Designing an antibody against ribosomal protein uL14

The antibody covers a surface of strands and loops on large ribosomal subunit protein uL14 from Elusimicrobium minutum. Hydrophobic side chains lie among basic ones there, beside a loop carrying asparagines and glutamates. All structures and binding outcomes described here are computed rather than measured.

Target sequence: MIQLRSIINVADNSGARKVQCFKVRGGHHRDIATLGDVIMCSVRDAIPTSSIKKGDVVRAVVVRVAREKRRKDGSYIRFDENAVCIINENGEPKGTRVFGPIARELRDKNFLKIISLAPEVI

Starting antibody Fv: VH: QVQLVQSGAEVKKPGASVKVSCKASGYIFRLYNMHWVRQAPGQGLEWMGRIYPSNGDTKYAPRLQDRVTMTRDTSTSTVYMELSSLRSEDTAVYYCARYETLDQRDFYWGQGTTVTVSS VL: DVVMTQSPLSLPVTLGQPASISCKSSQSLILADGTITLNWFQQRPGQSPRRLIYEVSNRDSGVPDRFSGSGSGTDFTLKISRVEAEDVGVYYCMQGLDGRLTFGQGTRLEIK

Co-folded model of the target and the binder:
């Protein structure tokens, strides 16, 4: 579960390292984001030579959550962190690599390019 | 509530330039693309371009890219569209519009600005 | 560039009868999250355009339920189940890939 103002790690090589969520897209008055949700973020930390700079507003998709989420088969999933990938206006990843595992819920949300870039889908 | 308030009507001669403003309120200005769309009398809707206010990034329609410039002032939450080398064919109502491809639920028009190009 | 092609361009309809407007895109409008960037607008005579439908089939607030949208990645339809006098005007489809909007040519709906 990612709340407004949460600071979140970036799990790709886009150049952003940490972002802060300030808006959850896809509904009225949403203030909580979960796996596969699109959020608006400000960049809090970035690689110094990156085209993405601190203070930039970026779009991101949630790929990992630290809080347990129950799946339809009764199993639970959680990661050791909250993480996002940076996306463009069409929802495509800006980076060319995804670091670490990502939730298979992204396949259900049609983030197939991000799935293909991840080393592991769980 | 979201409002987009445009500058008033303009009358221009061929060869001049026009700069139309669009002042946004009721939302966080830098988060959302602002588009410009025009409609000549009796004609369809023509997209002119858009600006992303966070970083000033622009995309322009190929037909207009040599003549159109879009800018923004984040301190006043205002977007500007400037069209140079005006022709009679540029006579139209010009609209600003807020729209995000990944958050399609919300769409807002400005009230429109009539620009008349005549000798 | 994405080209949006509407048919018919002129649509005379008897009051109370259904109307159907087609819009075809030159490429798929499916976004990375599986949603489709297809909108329908109505422009009544002498008025600014008003959005009716977003994401193929979702009505905007205040749009009567006689308006419905359907379609897939390249072929889309706007239907009016029973045309009323107030429905006279021009209808446009619009797509938003890459943050670039393009409109269909418009379909003029008139009462016979």
């Amino acid at each position: 579960m990612i709340q407004l103002r949460s600071i979140i790690n970036v799990a790709d090589n886009s150049g952003a390292r940490k972002v802060q969520c300030f808006k959850v897209r896809g509904g009225h008055h949403r203030d909580i984001a979960t796996l596969g949700d699109v959020i608006m973020c400000s960049v809090r930390d970035a690689i110094p030579t990156s085209s993405i700079k601190k203070g930039d507003v970026v779009r991101a998709v949630v790929v990992r959550v630290a809080r347990e989420k129950r799946r339809k088969d009764g199993s639970y999933i959680r990661f050791d962190e909250n993480a996002v990938c940076i996306i463009n206006e069409n929802g495509e990843p800006k980076g060319t690599r995804v670091f670490g595992p990502i939730a298979r819920e992204l396949r259900d949300k049609n983030f197939l390019k991000i799935i293909s870039l991840a080393p592991e889908v769980i | 509530q979201v409002q987009l308030v445009q500058s008033g009507a303009e009358v221009k001669k061929p060869g001049a330039s026009v700069k139309v403003s669009c002042k946004a309120s009721g939302y966080i200005f830098r988060l959302y693309n602002m588009h410009w769309v025009r409609q000549a009398p009796g004609q369809g809707l023509e997209w002119m371009g858009r600006i992303y206010p966070s970083n000033g990034d622009t995309k322009y329609a190929p037909r207009l890219q040599d003549r159109v410039t879009m800018t923004r002032d984040t301190s006043t939450s205002t977007v500007y569209m400037e069209l140079s080398s005006l022709r009679s064919e540029d006579t139209a109502v010009y609209y600003c519009a807020r729209y995000e491809t990944l958050d399609q639920r919300d769409f807002y028009w400005g009230q429109g600005t009539t620009v008349t190009v005549s000798s | 560039d994405v080209v949006m092609t509407q048919s018919p361009l002129s649509l005379p309809v008897t009051l109370g009868q259904p109307a159907s407007i087609s819009c075809k895109s030159s490429q798929s409008l499916i976004l990375a999250d599986g949603t489709i960037t297809l909108n329908w607008f109505q422009q009544r005579p002498g008025q600014s355009p008003r959005r009716l439908i977003y994401e193929v089939s979702n009505r905007d607030s205040g749009v009567p339920d006689r308006f419905s949208g359907s379609g897939s990645g390249t072929d889309f339809t706007l239907k009016i189940s029973r045309v009323e006098a107030e429905d006279v005007g021009v209808y446009y489809c619009m797509q938003g890939l890459d943050g670039r909007l393009t409109f269909g040519q418009g379909t003029r709906l008139e009462i016979k």

H: and L: mark the antibody's heavy and light chains, each numbered sequentially. Residues without a prefix belong to the target.

Round 1: what follows from H:Tyr52 to Lys and H:Leu102 to Trp? The CDR-H2 tyrosine rests against Arg59, and the CDR-H3 leucine against Glu89, Asn90 and Gly91.

Result: The pair is expected to help slightly and is kept. H:Trp102 hydrogen-bonds to Arg25 through its backbone and covers Arg25, Val38, Met40 and Arg59. That may offset placing the positive H:Lys52 near Arg59.

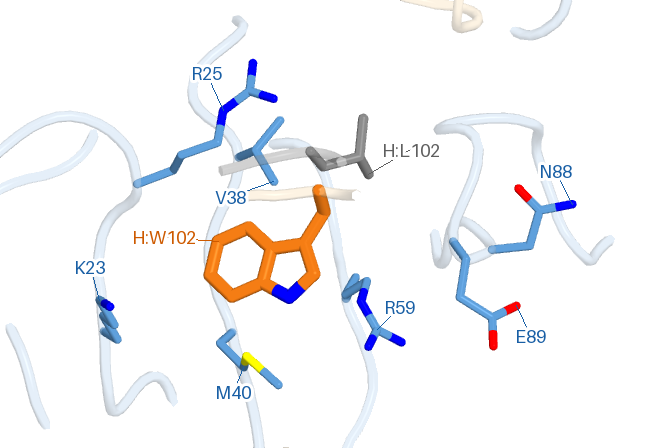
H:Leu102 to Trp, with the old side chain gray, the new one orange, and target residues including Arg25, Met40 and Arg59 blue. Each close-up shows one of several predicted models, with close polar atoms joined by dashes; the text counts only contacts that most of the models share.

Round 2: what about H:Arg50 to Asn, H:Glu100 to Ile and L:Asp98 to Tyr? The original residues respectively form salt bridges with Glu89 and Arg59 and hydrogen bonds with Asn90.

Result: By the score, this is far inferior to the best design so far. L:Tyr98 reaches Glu92, but both salt bridges disappear, probably the larger effect.

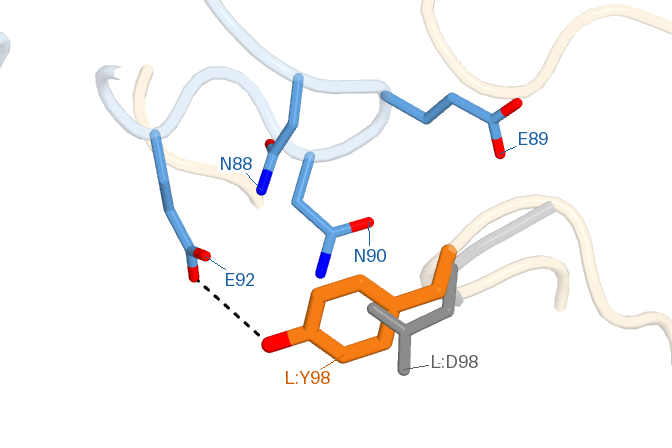
L:Asp98 to Tyr, beside Asn90 and Glu92.

Round 3: how do H:Asn33 to Gln, H:Asn55 to Arg and H:Thr101 to Ser fare? The originals only graze Arg59, Asp56 and Glu89, respectively.

Result: They are expected to hurt greatly. H:Arg55 pairs with Asp56 and H:Ser101 bonds to Glu89 and Asn90. However, H:Leu31 leaves Phe22 and H:Asp103 loses its bridge to Lys23, which may outweigh those gains.

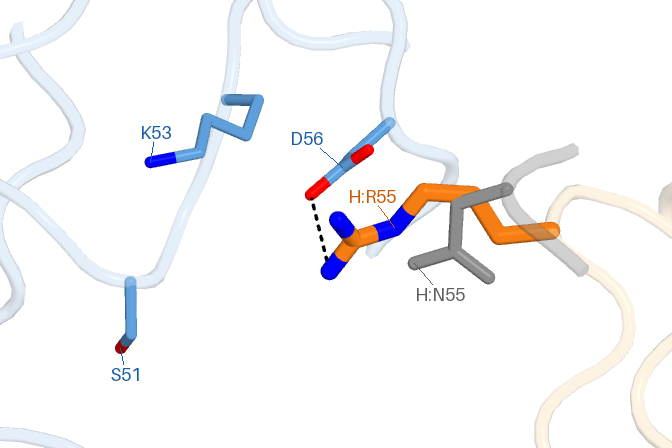
H:Asn55 to Arg, near Lys53 and Asp56.

Round 4: what happens with H:Asn55 to Lys and L:Gly99 to Lys? The asparagine brushes Asp56, and the CDR-L3 glycine brushes Glu89.

Result: The variant is far inferior by the score. No reliable binding arrangement emerges, so contacts cannot explain why.

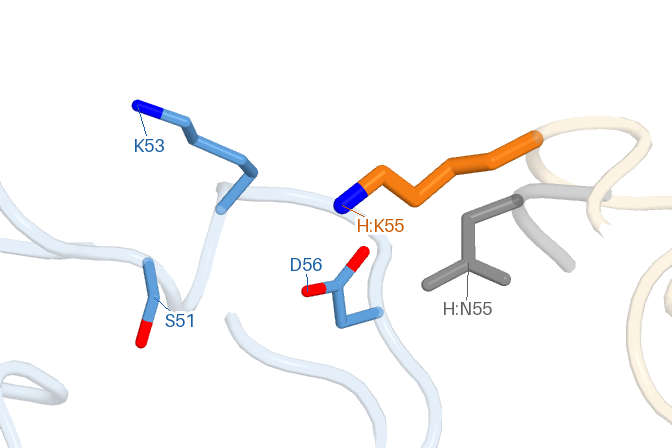
H:Asn55 to Lys, shown with Ser51, Lys53 and Asp56.

Round 5: what of H:Arg30 to Lys, H:Arg105 to Glu and L:Asp98 to Asn? H:Arg30 bonds to the Gly55 backbone, H:Arg105 skims Gly26 and Gly27, and L:Asp98 bonds to Asn90.

Result: This set is expected to hurt. H:Glu105 bonds to the Gly27 backbone and L:Asn98 still holds Asn90. The cost may lie in losing the Gly55 bond and the bridge from H:Glu100 to Arg59.

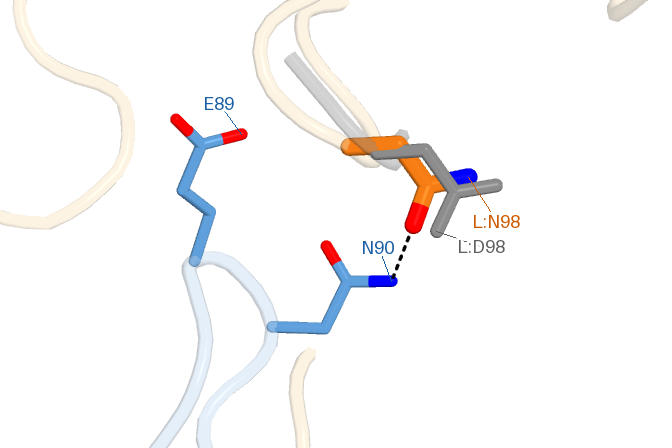
L:Asp98 to Asn, beside Glu89 and Asn90.

Round 6: what comes of H:Trp102 to Leu, H:Arg105 to Glu and L:Ala32 to Gly? The tryptophan covers Arg25, Val38, Met40 and Arg59, and the arginine skims Gly26 and Gly27. The CDR-L1 alanine meets Gly91 and Glu92 and bonds backbone to backbone with Asn90.

Result: Superior by the score, this becomes the best design so far. H:Leu102 nestles against Arg59, Ile87 and Glu89 through Gly91, while H:Glu105 bonds to the Gly27 backbone. L:Gly32 keeps the Asn90 bond, and H:Lys52 now pairs with Glu89. Smaller side chains may let the Glu89 loop seat better.

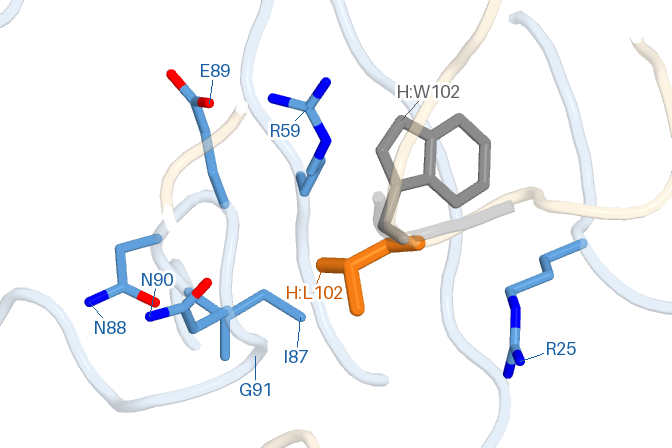
H:Trp102 to Leu, among Arg59, Ile87 and Glu89.

Round 7: how about H:Leu31 to His, L:Thr35 to Tyr and L:Asp98 to Asn? The CDR-H1 leucine lies on Phe22, the threonine hardly reaches Arg25, and the aspartate bonds to Asn90.

Result: The mutations are expected to help and are carried forward. H:His31 and L:Asn98 preserve the old contacts, L:Tyr35 lies against Arg25, and H:Asp106 gains a bond to His28. An aromatic ring suits arginine's flat end, though its contribution is not isolated.

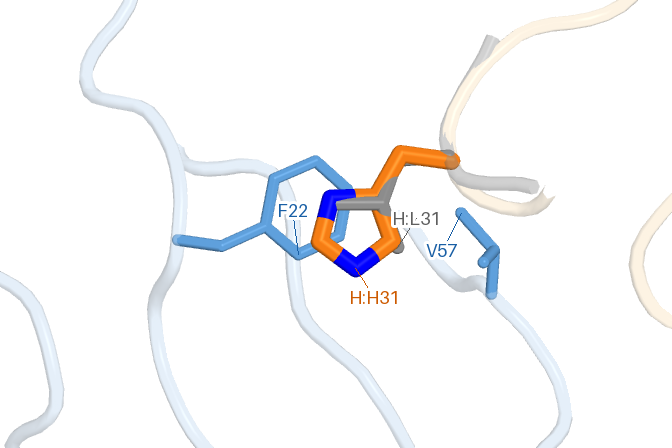
H:Leu31 to His, beside Phe22 and Val57.

Round 8: what do H:His31 to Leu and H:Glu105 to Thr bring? The histidine touches Phe22, and the glutamate bonds to the Gly27 backbone.

Result: The design is inferior by the score. Both positions keep their neighbors, but hydrogen bonds to Gly27 and His28 vanish. Whether those losses are the cause is unclear.

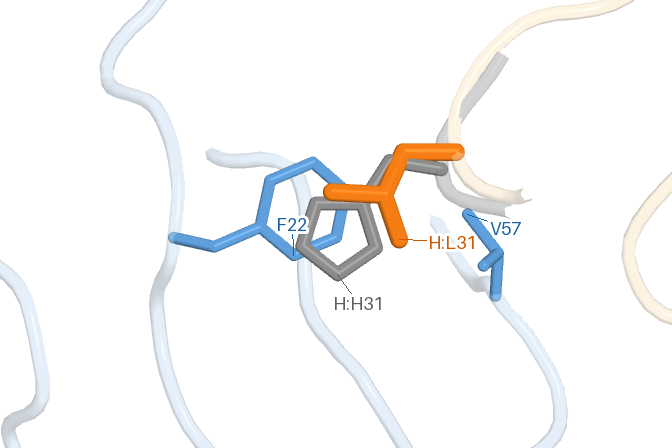
H:His31 to Leu, beside Phe22 and Val57.

Round 9: what about H:His31 to Tyr, H:Asp106 to Glu and L:Tyr35 to Lys? Their present partners are Phe22, His28 and Arg25, respectively.

Result: Little change is expected, and the round 7 design stays. H:Tyr31 still covers Phe22, while the other contacts fade and the Gly27 bond goes, suggesting these are dispensable.

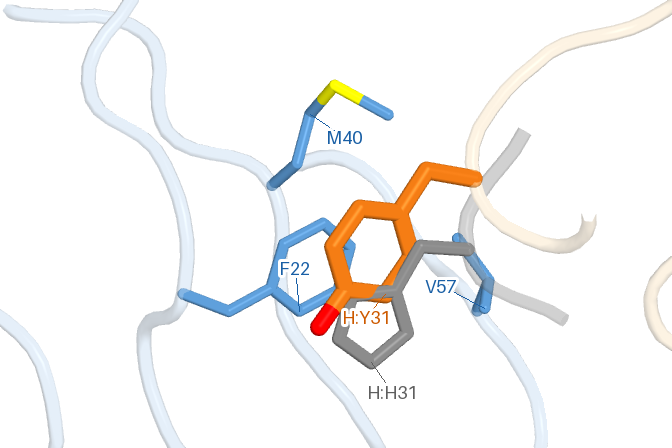
H:His31 to Tyr, with Phe22, Met40 and Val57.

Round 10: how do H:Leu102 to Ile and L:Tyr35 to Phe compare? The leucine sits against Arg59, Ile87 and the Glu89 loop, and the tyrosine against Arg25.

Result: They are about level by the score and are not kept. H:Ile102 retains Arg59, Gly91 and the backbone bond to Arg25. L:Phe35 still meets Arg25, so the hydroxyl seems unnecessary.

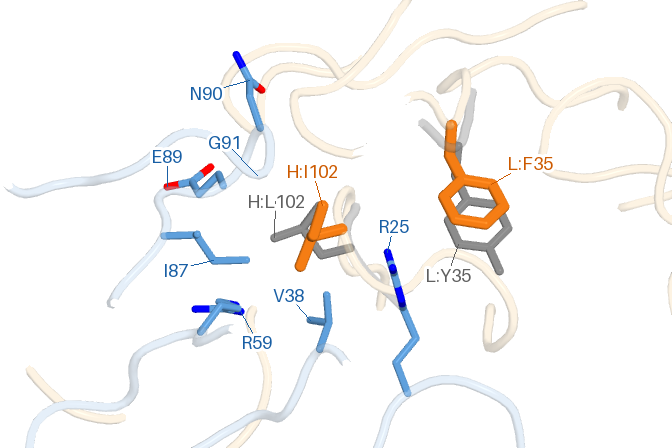
H:Leu102 to Ile and L:Tyr35 to Phe, around Arg25, Arg59 and Gly91.

Round 11: what follows from H:His31 to Phe and L:Gly99 to Lys? The histidine rests on Phe22, and the glycine's backbone bonds to Glu89.

Result: The pair is expected to be neutral and is set aside. H:Phe31 holds Phe22. L:Lys99 only grazes Glu89, but new contacts from H:Lys52 to Val57 may compensate.

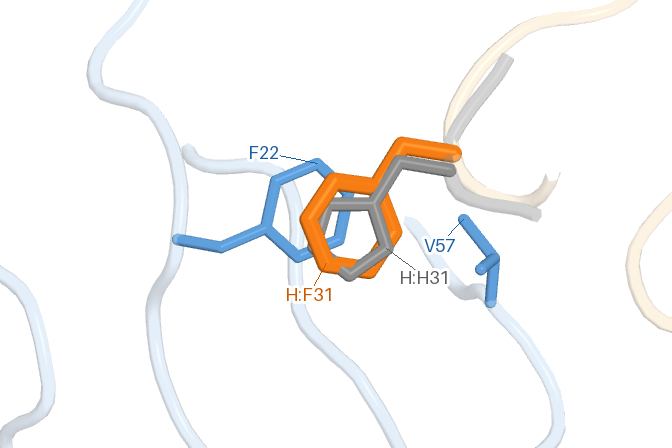
H:His31 to Phe, beside Phe22 and Val57.

Round 12: what of H:Tyr32 to Gln and L:Gly32 to Asn? The tyrosine covers Met40, and the glycine bonds to the Asn90 backbone.

Result: The score hardly moves, and neither is adopted. H:Gln32 leaves Met40 and H:Arg50 loses Glu89. L:Asn32 adds a bond to the Gly91 backbone and CDR-H2 gains bonds to Asp56 and Val57, plausibly an even trade.

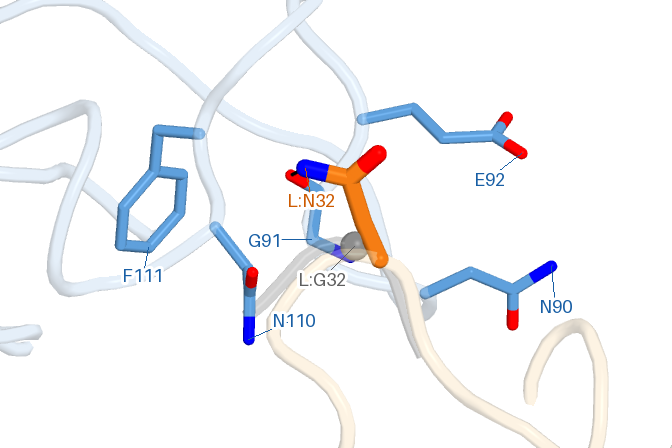
L:Gly32 to Asn, near Asn90, Gly91 and Glu92.

Round 13: what happens with H:Glu100 to Tyr, L:Leu31 to Tyr and L:Gly32 to Tyr? The glutamate touches Met40 and pairs with Arg59, and both light-chain residues meet Asn90.

Result: These are expected to hurt badly. The antibody shifts, H:Tyr100 and L:Tyr31 hydrogen-bond to Arg59, and L:Tyr32 takes over Ile87 and Glu89 from H:Leu102. Crowding and the lost salt bridge are likely causes.

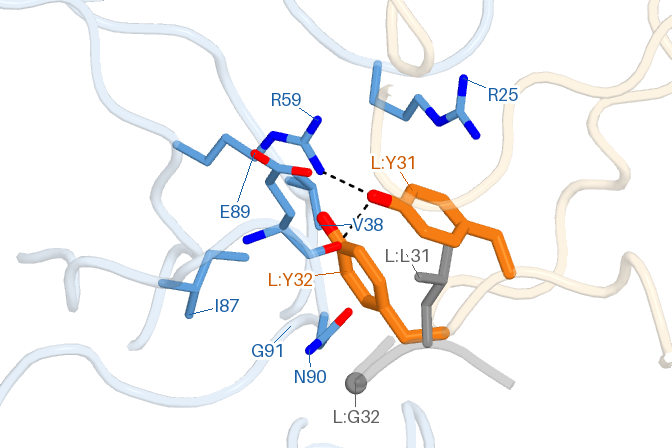
L:Gly32 to Tyr and L:Leu31 to Tyr, around Arg59, Ile87 and Asn90.

Round 14: how do H:His31 to Tyr and L:Tyr35 to Lys fare as a pair? The existing rings lie on Phe22 and Arg25.

Result: They roughly tie with the best design so far, which stays. Both replacements keep those partners, so lysine's long hydrocarbon stem may stand in for a ring.

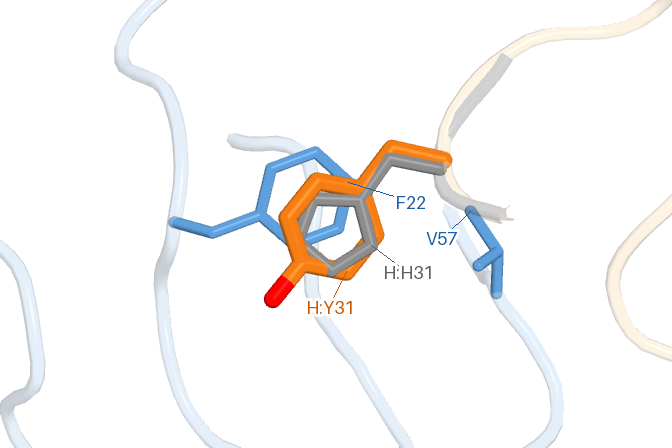
H:His31 to Tyr, beside Phe22 and Val57.

Round 15: what comes of H:Glu100 to Trp and H:Glu105 to Tyr? The first glutamate bridges to Arg59, and the second bonds to the Gly27 backbone.

Result: By the score, the variant is inferior. H:Trp100 contacts Phe22, Lys23 and Met40, and H:Tyr105 lies along Gly26 and Gly27. This apparently cannot replace the salt bridge and H:Leu102's lost hold on Ile87 and Glu89.

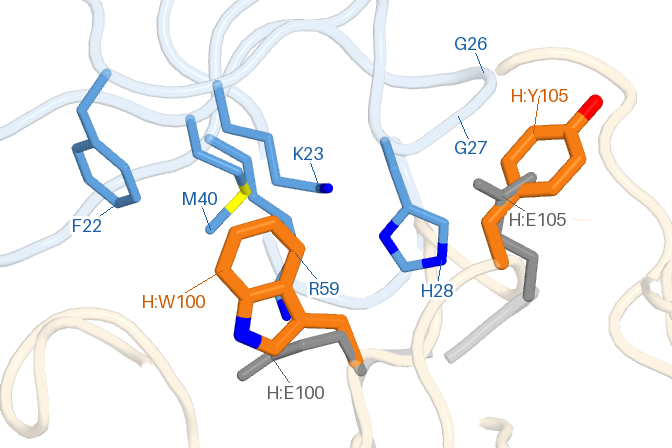
H:Glu100 to Trp and H:Glu105 to Tyr, with Phe22, Gly27, Met40 and Arg59.

Round 16: what about H:Glu100 to Trp with L:Gly32 to Tyr? The glutamate meets Met40 and Arg59, and the glycine meets Asn90.

Result: The combination is expected to hurt greatly. H:Trp100 lies on Met40 and Arg59, and L:Tyr32 extends to Pro93, Phe111 and Lys113. Salt bridges to Arg59 and from H:Arg50 to Glu89 break, as does H:Leu102's bond to Arg25, suggesting that bulk disrupts the polar contacts.

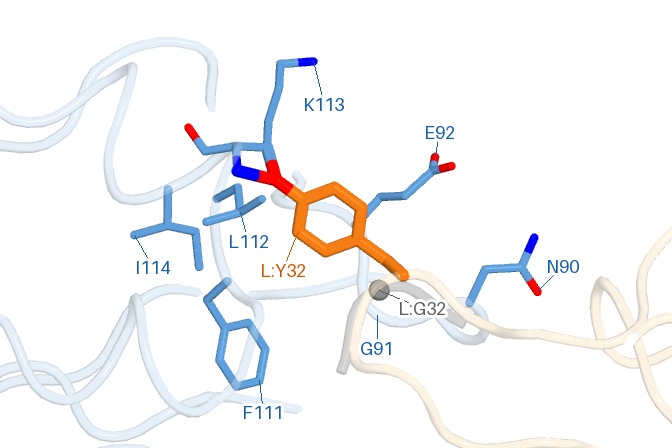
L:Gly32 to Tyr, near Glu92, Phe111 and Lys113.

Round 17: what do H:Leu102 to Arg, L:Gly32 to Asn and L:Asn98 to His bring? The leucine touches Arg59, Ile87 and the Glu89 loop, and the other two bond to Asn90.

Result: This design is far inferior by the score. H:Arg102 bonds to the Glu89 backbone but puts positive charge beside Arg59. Both light-chain positions lose their backbone bonds to Asn90. Repulsion and a looser grip probably contribute.

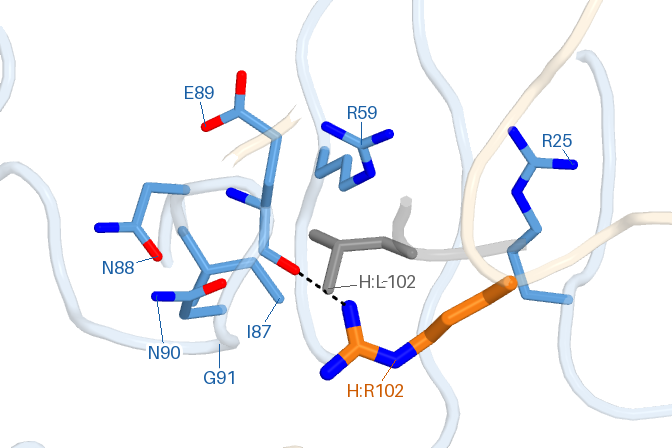
H:Leu102 to Arg, among Arg25, Arg59 and Glu89.

Round 18: how about H:Asp103 to Asn, L:Asp33 to Ala and L:Asn98 to Arg? The aspartates pair with Lys23 and Arg25, respectively, and the asparagine bonds to Asn90.

Result: No clear effect is expected, and the set is not kept. H:Asn103 meets Arg25 and Met40, L:Ala33 stays on Phe111, and L:Arg98 keeps the backbone bond to Asn90. Both bridges go, but L:Glu55 now pairs with Arg25, perhaps compensating.

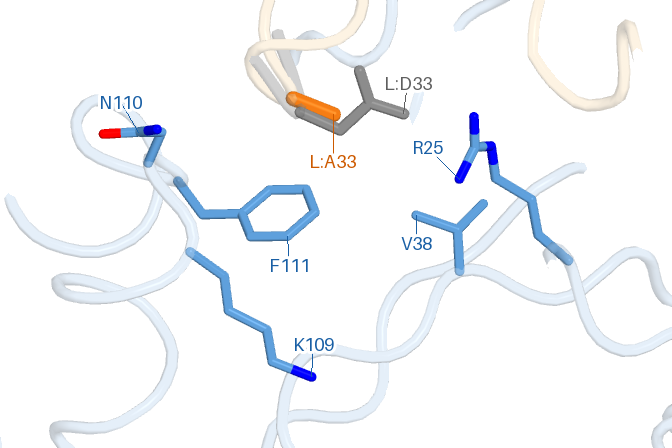
L:Asp33 to Ala, near Arg25 and Phe111.

Round 19: what follows from H:His31 to Ser, L:Gly34 to Glu and L:Asn98 to Tyr? The histidine covers Phe22, the glycine brushes Asn110, and the asparagine bonds to Asn90.

Result: Together they are expected to hurt severely. The antibody shifts, H:Ser31 turns to Val57, and L:Glu34 pairs with Lys109 but approaches the like-charged Asp37. L:Tyr98 touches Asn90 without bonding. Losing the Phe22 contact and the Asn90 bonds may unseat the interface.

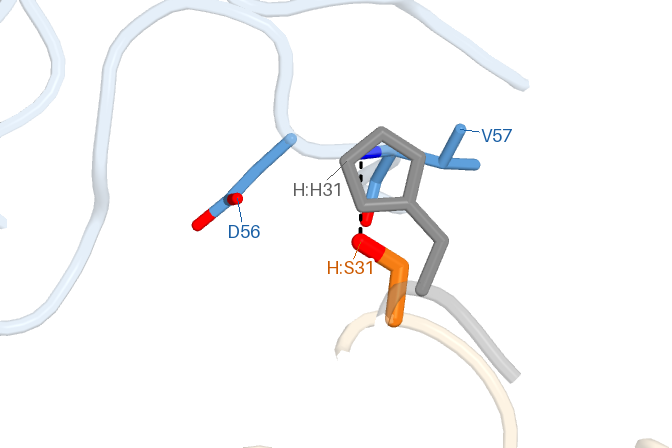
H:His31 to Ser, near Asp56 and Val57, with the old antibody laid onto the new pose.

The best design overall comes from round 7 and is far superior to the start by the score. It carries H:Leu31 to His, H:Tyr52 to Lys, H:Arg105 to Glu, L:Ala32 to Gly, L:Thr35 to Tyr and L:Asp98 to Asn, and its interface is predicted with confidence.

Final sequence: VH: QVQLVQSGAEVKKPGASVKVSCKASGYIFRHYNMHWVRQAPGQGLEWMGRIKPSNGDTKYAPRLQDRVTMTRDTSTSTVYMELSSLRSEDTAVYYCARYETLDQEDFYWGQGTTVTVSS VL: DVVMTQSPLSLPVTLGQPASISCKSSQSLILGDGYITLNWFQQRPGQSPRRLIYEVSNRDSGVPDRFSGSGSGTDFTLKISRVEAEDVGVYYCMQGLNGRLTFGQGTRLEIK

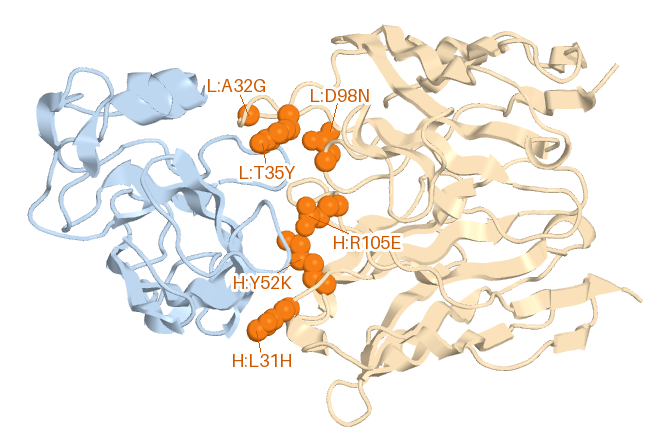
The whole final complex, with the target pale blue, the antibody pale orange, and side chains that differ from the start as orange spheres.

What does this target want from a binder? The predictions favor an acidic H:Glu100 against Arg59. Every variant replacing it is inferior, although it never changes alone. Beside it they favor a medium hydrophobic residue, H:Leu102 or the similar isoleucine. Glu89 is met by the positive H:Arg50, H:Lys52 and H:Lys59, and Asn90 by hydrogen bonds from L:Gly32 and L:Asn98.

Other positions look more forgiving. H:His31 can give way to tyrosine or phenylalanine against Phe22, and L:Tyr35 to phenylalanine or lysine near Arg25. The bonds to Gly27 and His28 can be lost without predicted cost.

The predictions disfavor combinations that put arginine at H:Leu102, tyrosine at L:Gly32 or L:Asn98, or a basic residue at H:Asn55. Added contact from large side chains is not expected to help when it displaces the central charge pairs and backbone bonds.